# Substitutions in a minibinder against a Polyangium Tsi6 domain-containing protein

Target, possibly a single domain of this protein: MNRPIDSRKEFLEVLEQTRIEAEARFQRAPRSALYESIARQLAAMQSMTESGRTPTEDERESITIGLLAARELEPAQDPDLVDFIERLHELNGYFTAWPPN

Starting minibinder, 93 residues: SRNYANWRAAAWTIRAESAADAQRVRAEVRAALERVLLPDEAYLRQSGNRLFVYVLKDADESFDGVDRLLERLVARLARELGPVELNGYRMQR

The site was largely helical. Target Leu67 and Leu68 offered a hydrophobic patch near Arg71 and His89, with acidic target residues on either side: Glu57, Asp58 and Glu61 in one stretch, and Glu72, Glu74, Glu86 and Glu90 further along the chain. The binder initially met this surface with its second and third strands and both terminal loops.

All structures and binding outcomes described here were computed, and none was measured. Each mutant was made from, and compared with, the best design up to that point, called the working design. Below, residues belong to the binder unless marked as the target's.

## Mutant 1: p.Tyr43Met and p.Arg50Val

Tyr43, on strand 2, lay against target Ala70 and Arg71, hydrogen-bonding to the latter. Arg50, on strand 3, touched target Pro4 and formed a salt bridge with target Glu90.

The pair was predicted to be deleterious and was dropped. Met43 reached target Leu67, Ala70 and Arg71, and Val50 still met target Pro4, but both polar links were gone. Either loss could have contributed.

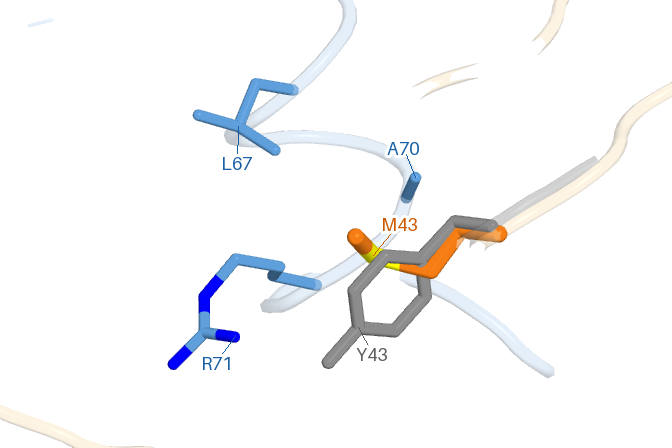
p.Tyr43Met beside target Leu67, Ala70 and Arg71, with the old side chain gray, the new one orange and target residues blue. Here and below, any dashes link polar atoms that lie close in one sampled model; a bond that most other predictions lack is treated as absent in the text.

## Mutant 2: p.Tyr54Glu and p.Gln92Arg

Tyr54, on strand 3, covered target Gly66, Leu67, Ala70 and His89 and hydrogen-bonded to that histidine. Gln92, in the C-terminal loop, shared a backbone hydrogen bond with target Glu61.

This mutant was predicted to bind far more weakly and was discarded. It adopted a different pose, with Glu54 pairing with target Arg71 and Arg92 only grazing target Glu61 and Ser62. A carboxylate probably suited the ring's largely nonpolar site poorly, although its effect was not isolated.

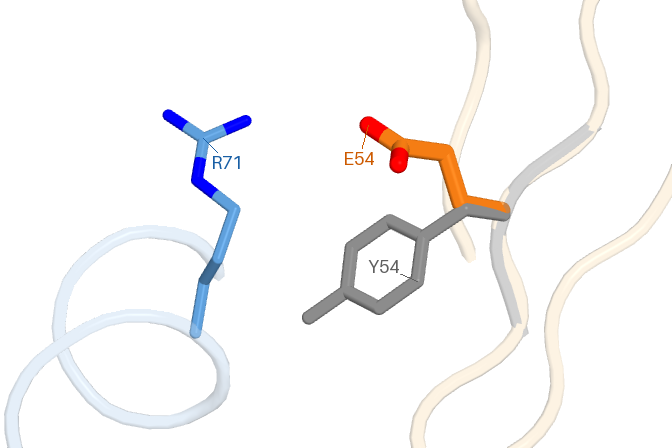
p.Tyr54Glu with target Arg71, the old binder overlaid on the new pose.

## Mutant 3: p.Phe52Met and p.Gln92Met

Phe52, on strand 3, rested on target His89 and Glu90, while Gln92 held the backbone of target Glu61.

Introducing both methionines was predicted to be strongly deleterious, so the starting design stayed. The complex could not be modelled reliably, leaving no contacts to explain the result.

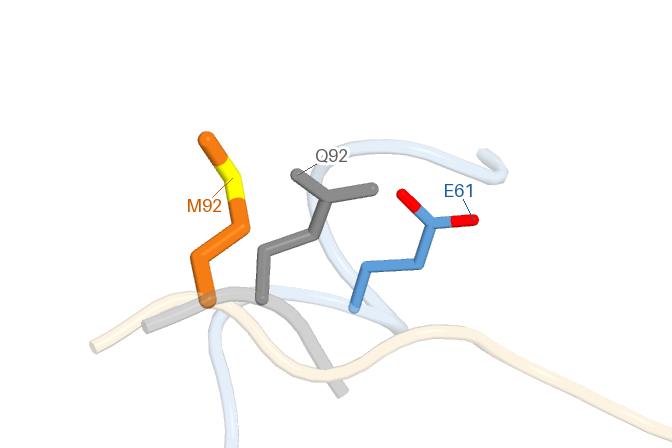
p.Gln92Met with target Glu61.

## Mutant 4: p.Tyr89Ala and p.Gln92Arg

Both positions lay in the C-terminal loop, where Tyr89 touched target Thr96 and Gln92 bonded to the main chain of target Glu61.

The mutant was predicted to bind far more tightly and became the working design. The binder shifted: Ala9 now made a backbone hydrogen bond with target Glu61, Arg8 lay against the same residue, and Ala11 joined Ala89 on target Thr96. Trp7 left target Leu67, and Tyr43 lost its hydrogen bond. Because Arg92 sat near the like-charged target Arg60, the gain probably reflected the overall reseating more than any contact of the new side chains.

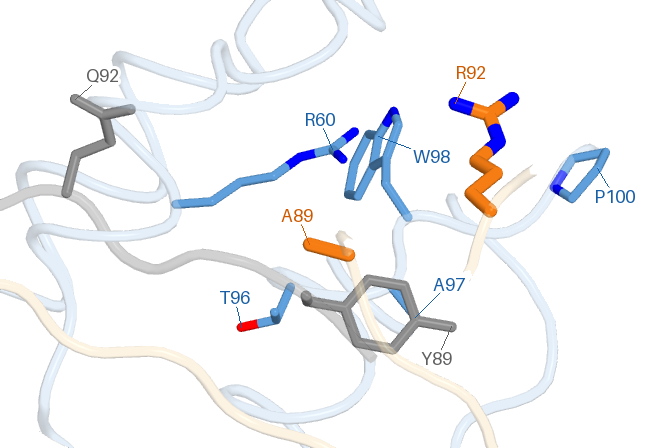
p.Gln92Arg and p.Tyr89Ala near target Arg60, Thr96 and Ala97, the old binder overlaid on the new pose.

## Mutant 5: p.Arg45His and p.Gly88Ser

Arg45, on strand 2, formed salt bridges with target Glu74 and Glu86 and leaned on target His89. Loop residue Gly88 brushed target Thr96 and Ala97.

These substitutions were predicted to be beneficial, and both were carried forward. His45 hydrogen-bonded to target Glu74, Glu86 and His89, while Ser88 remained marginal. The compact imidazole may have fitted this polar cluster better, but Arg92 also ceased to crowd target Arg60, which offered another explanation.

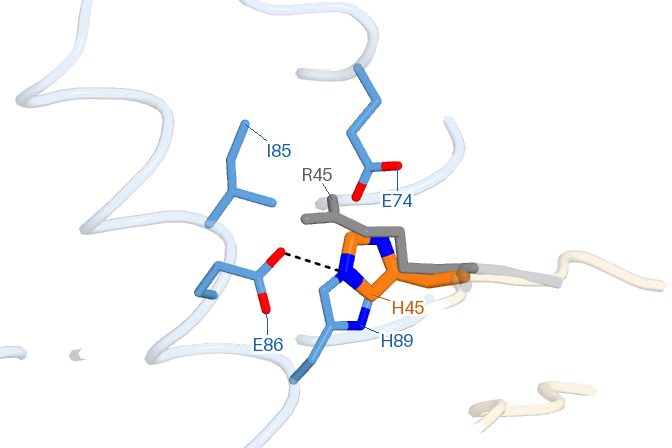
p.Arg45His among target Glu74, Ile85, Glu86 and His89.

## Mutant 6: p.Arg8Glu and p.Thr13Ser

Arg8, in the N-terminal loop, formed a salt bridge with target Glu61. Thr13, on strand 1, scarcely reached target Gly93.

Weaker binding was predicted, and neither substitution was kept. Neither new residue held a lasting contact, the pose moved, and Arg90 and Arg93 lost their salt bridges to target Glu61 and Glu57, respectively. Charge reversal beside this acidic stretch was the likelier cause.

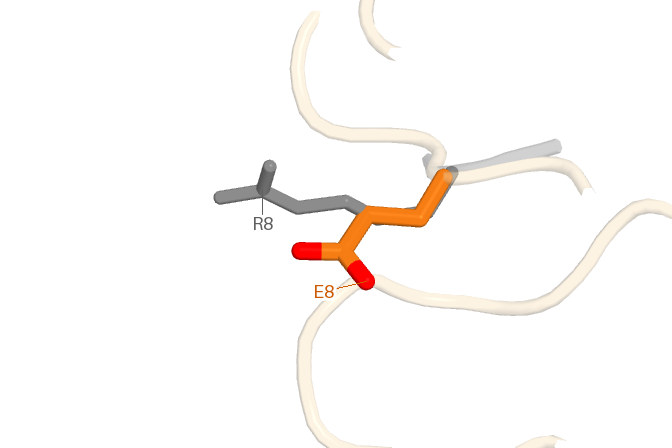
p.Arg8Glu, the old binder overlaid on the new pose, with no target residue close enough to draw.

## Mutant 7: p.Arg50Lys and p.Tyr54Leu

Arg50 paired with target Glu90 and touched target Pro4. Tyr54 now covered target Gly66, Leu67, His89 and Asn92, retaining its hydrogen bond.

The combination, predicted to be strongly deleterious, was rejected. No dependable pose emerged, so contacts could not explain the loss, though removing the tyrosine ring was the less conservative change.

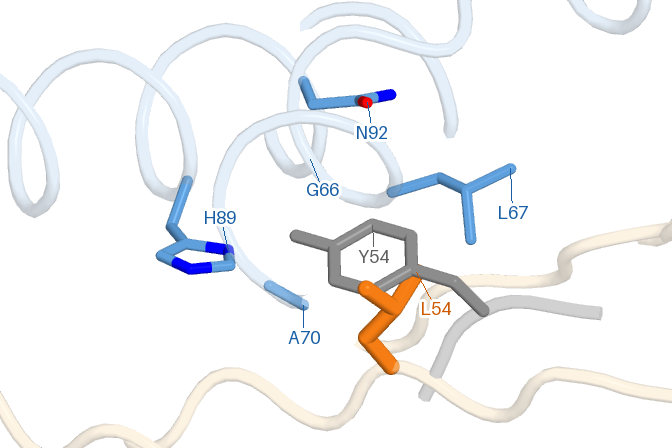
p.Tyr54Leu with target Gly66, Leu67, Ala70, His89 and Asn92.

## Mutant 8: p.Trp7Glu and p.Glu61Leu

The binder's Trp7 and Glu61 both sat in loops, and neither contacted the target consistently.

This mutant was predicted to bind more tightly and replaced the working design. Glu7 formed a salt bridge with target Arg71, and Tyr4 gained contacts with target Ala33, Leu34 and Ser37, although Arg93 lost its bridge to target Glu57. The new charge pair and packing plausibly helped. Leu61 stayed off the interface, but an indirect contribution remained possible.

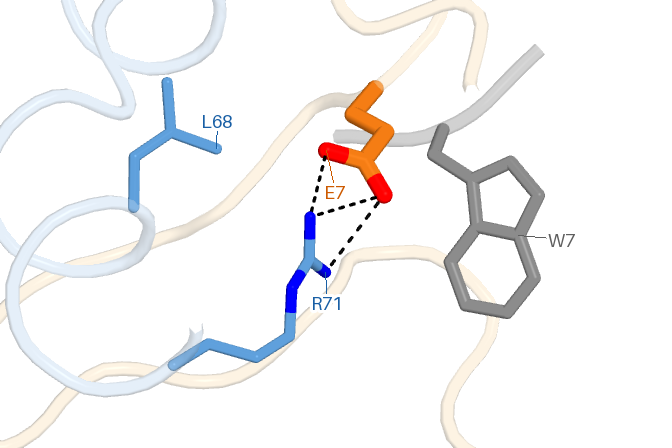
p.Trp7Glu near target Leu68 and Arg71, the old binder overlaid on the new pose.

## Mutant 9: p.Arg50Lys and p.Phe52Arg

Arg50 and Phe52 both met target Glu90, with the arginine also on target Pro4 and the ring on target His89.

The predicted effect was neutral, and the working design stood. Both new residues formed salt bridges with target Glu90, and Arg52 preserved the ring's contacts. Losses elsewhere, including Ala11 against target Thr96, may have offset the added attraction.

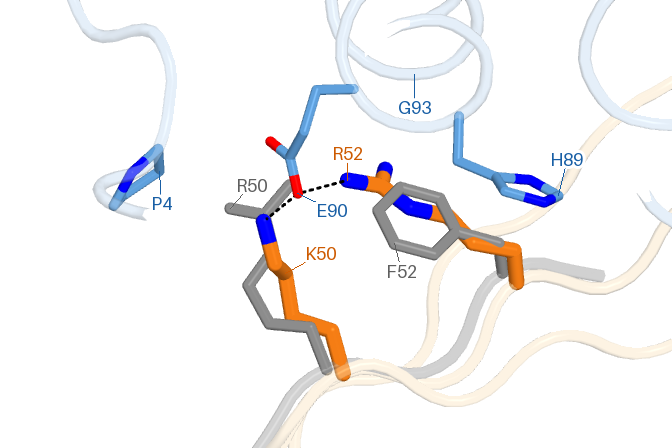
p.Phe52Arg and p.Arg50Lys with target Pro4, His89, Glu90 and Gly93.

## Mutant 10: p.Phe52Glu and p.Leu56Phe

Along strand 3, Phe52 lay over target His89 and Glu90, and Leu56 over target Leu67.

The mutant was predicted to bind more weakly and was set aside. Phe56 kept the leucine's contact, whereas Glu52 only skimmed target His89 and Gly93. Repulsion from target Glu90 was a plausible cause, though extra bulk at position 56 could also have mattered.

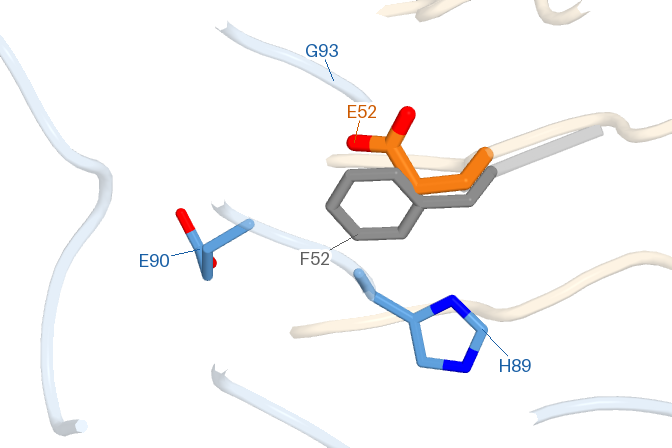
p.Phe52Glu near target His89, Glu90 and Gly93.

## Mutant 11: p.Arg2Gly and p.Tyr43Arg

Arg2, in the N-terminal loop, paired with target Glu72 while lying close to target Arg71. Tyr43 rested on target Leu67 and Arg71.

Together the changes were predicted to be deleterious and were not retained. Gly2 made no stable contact, Arg43 lay against target Ala70 and Arg71, and in the shifted pose Tyr4 left target Ala33, Leu34 and Ser37. The lost salt bridge or repulsion between the arginines may have unseated the loop.

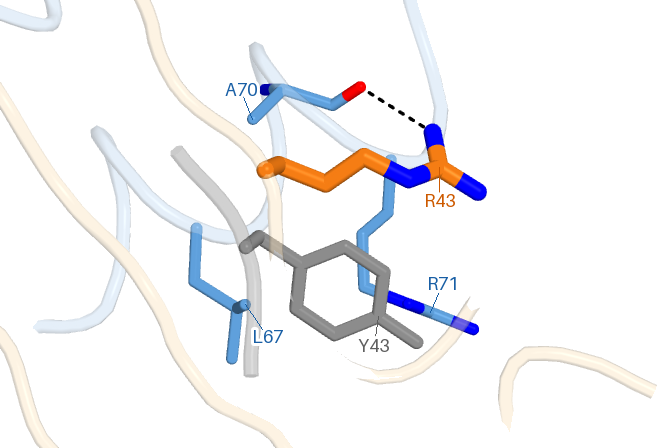
p.Tyr43Arg beside target Leu67, Ala70 and Arg71.

## Mutant 12: p.Arg50Gly and p.Phe63Arg

Arg50 engaged target Pro4 and Glu90, and Phe63, on helix 2, touched target Glu61.

Predicted binding hardly changed, so the working design remained. Gly50 lost contact, while Arg63 bridged to target Glu57 and Glu61, and Arg15 reached target Pro4. Either these gains compensated or Arg50 had contributed little.

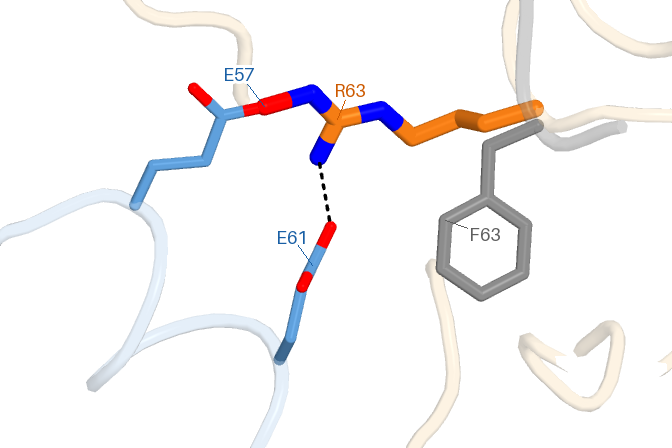
p.Phe63Arg with target Glu57 and Glu61.

## Mutant 13: p.Phe52Asn and p.Tyr54Ile

Both rings touched target His89, with Phe52 extending to target Glu90 and Tyr54 to target Gly66, Leu67 and Asn92.

Their replacement was predicted to be neutral and was not adopted. Ile54 still covered target Gly66 and Leu67, and Asn52 hydrogen-bonded to the backbone of target His89. The two may have divided the tyrosine's nonpolar and polar roles between them, though the contacts did not settle why this pair fared so differently from mutant 7.

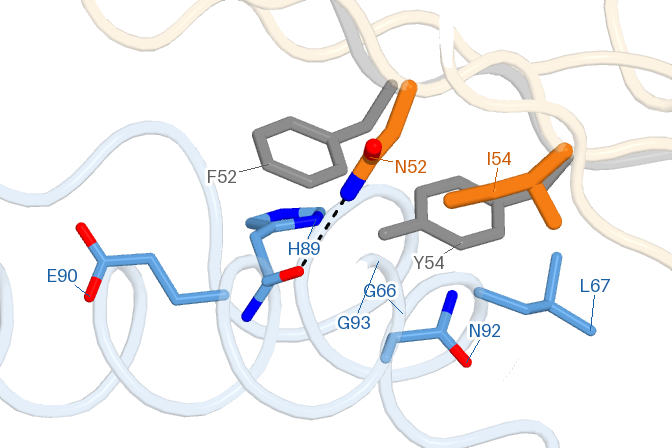
p.Tyr54Ile and p.Phe52Asn near target Gly66, Leu67, His89 and Glu90.

## Mutant 14: p.Phe52Ser and p.Ala89Tyr

Phe52 contacted target His89 and Glu90. Ala89, here reverted to tyrosine, had been lying against target Arg60.

The prediction was neutral, leaving the working design in place. Ser52 had no persistent partner, while Tyr89 spread across target Glu57, Arg60, Glu61 and Thr96, hydrogen-bonding to target Glu61. The effects may have cancelled, or both may have been small in this pose.

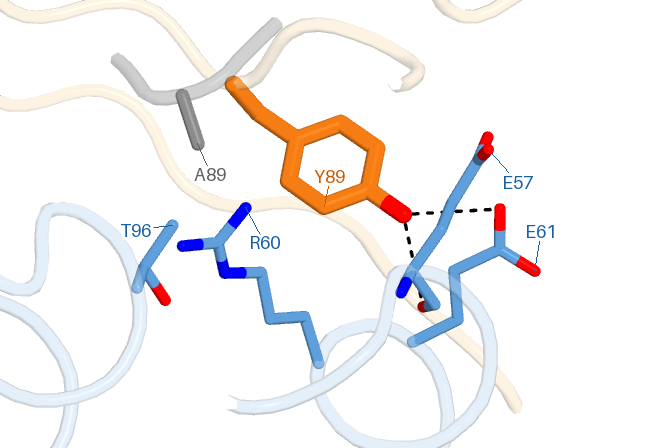
p.Ala89Tyr among target Glu57, Arg60, Glu61 and Thr96.

## Mutant 15: p.Arg8His and p.Arg50Met

Arg8 formed salt bridges with target Asp58 and Glu61 and touched target Ser62. Arg50 paired with target Glu90.

Removing both arginines was predicted to be neutral, and the mutant was not carried forward. His8 stayed against target Glu61 and Ser62, while Met50 disengaged. These salt bridges thus appeared dispensable, perhaps because water competed effectively for the charges.

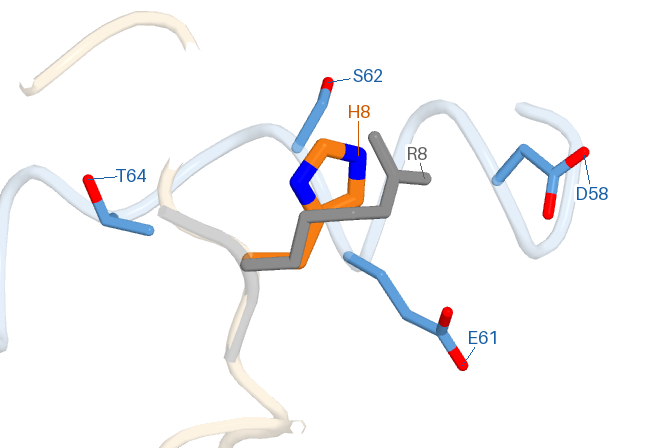
p.Arg8His with target Asp58, Glu61, Ser62 and Thr64.

## Mutant 16: p.Tyr4Trp and p.Tyr54Arg

Loop residue Tyr4 nestled among target Ala33, Leu34, Ser37, Leu68 and Glu72. Tyr54 spanned target Gly66, Leu67, His89 and Asn92.

The mutant was predicted to bind more weakly and was dropped. Trp4 no longer reached target Ser37, while Arg54 kept most of the tyrosine's contacts and hydrogen-bonded to target His89. Both larger side chains may have fitted less well, but the contacts gave no clear explanation.

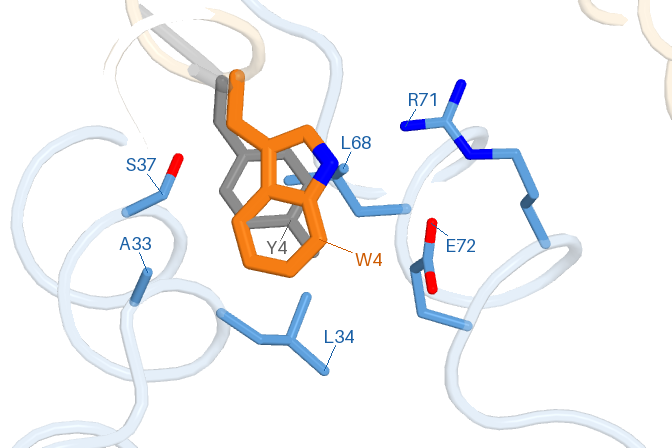
p.Tyr4Trp among target Ala33, Leu34, Ser37, Leu68 and Glu72.

## The resulting design

The best design was mutant 8, which had accumulated p.Trp7Glu, p.Arg45His, p.Glu61Leu, p.Gly88Ser, p.Tyr89Ala and p.Gln92Arg. It was predicted to bind far more tightly than the starting design, through a confidently modelled interface.

Final sequence: SRNYANERAAAWTIRAESAADAQRVRAEVRAALERVLLPDEAYLHQSGNRLFVYVLKDADLSFDGVDRLLERLVARLARELGPVELNSARMRR

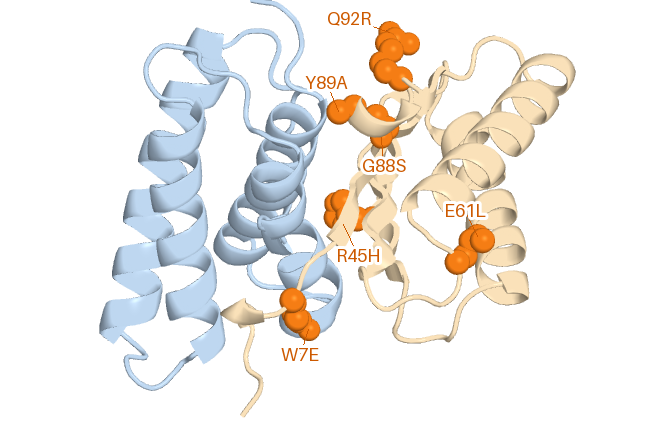
The final complex, with the target pale blue, the binder pale orange and side chains that differ from the start as orange spheres.

## What the predictions favored

The predictions favored a sheet covering target Leu67 with Tyr43, Tyr54 and Leu56, alongside a compact hydrogen-bonding residue, His45, facing target Glu74, Glu86 and His89. Tyrosine was the safest choice at positions 43 and 54: every mutant replacing either fared worse, except the one pairing Ile54 with Asn52.

The preferred pose also engaged the N-terminal segment, with aromatic Tyr4 near target Leu34 and Leu68, acidic Glu7 opposite target Arg71, and the backbone of Ala9 bonded to target Glu61. That backbone bond arrived with Ala89 and Arg92, in the largest predicted gain.

Positions 50 and 52 accepted varied side chains in some combinations, and extra salt bridges did not reliably improve predicted binding. The choices to avoid were acidic residues at positions 8 and 52, near target carboxylates, a basic residue at 43, beside target Arg71, and either charge at 54. Since all substitutions came in pairs, these preferences for individual positions remained inferences.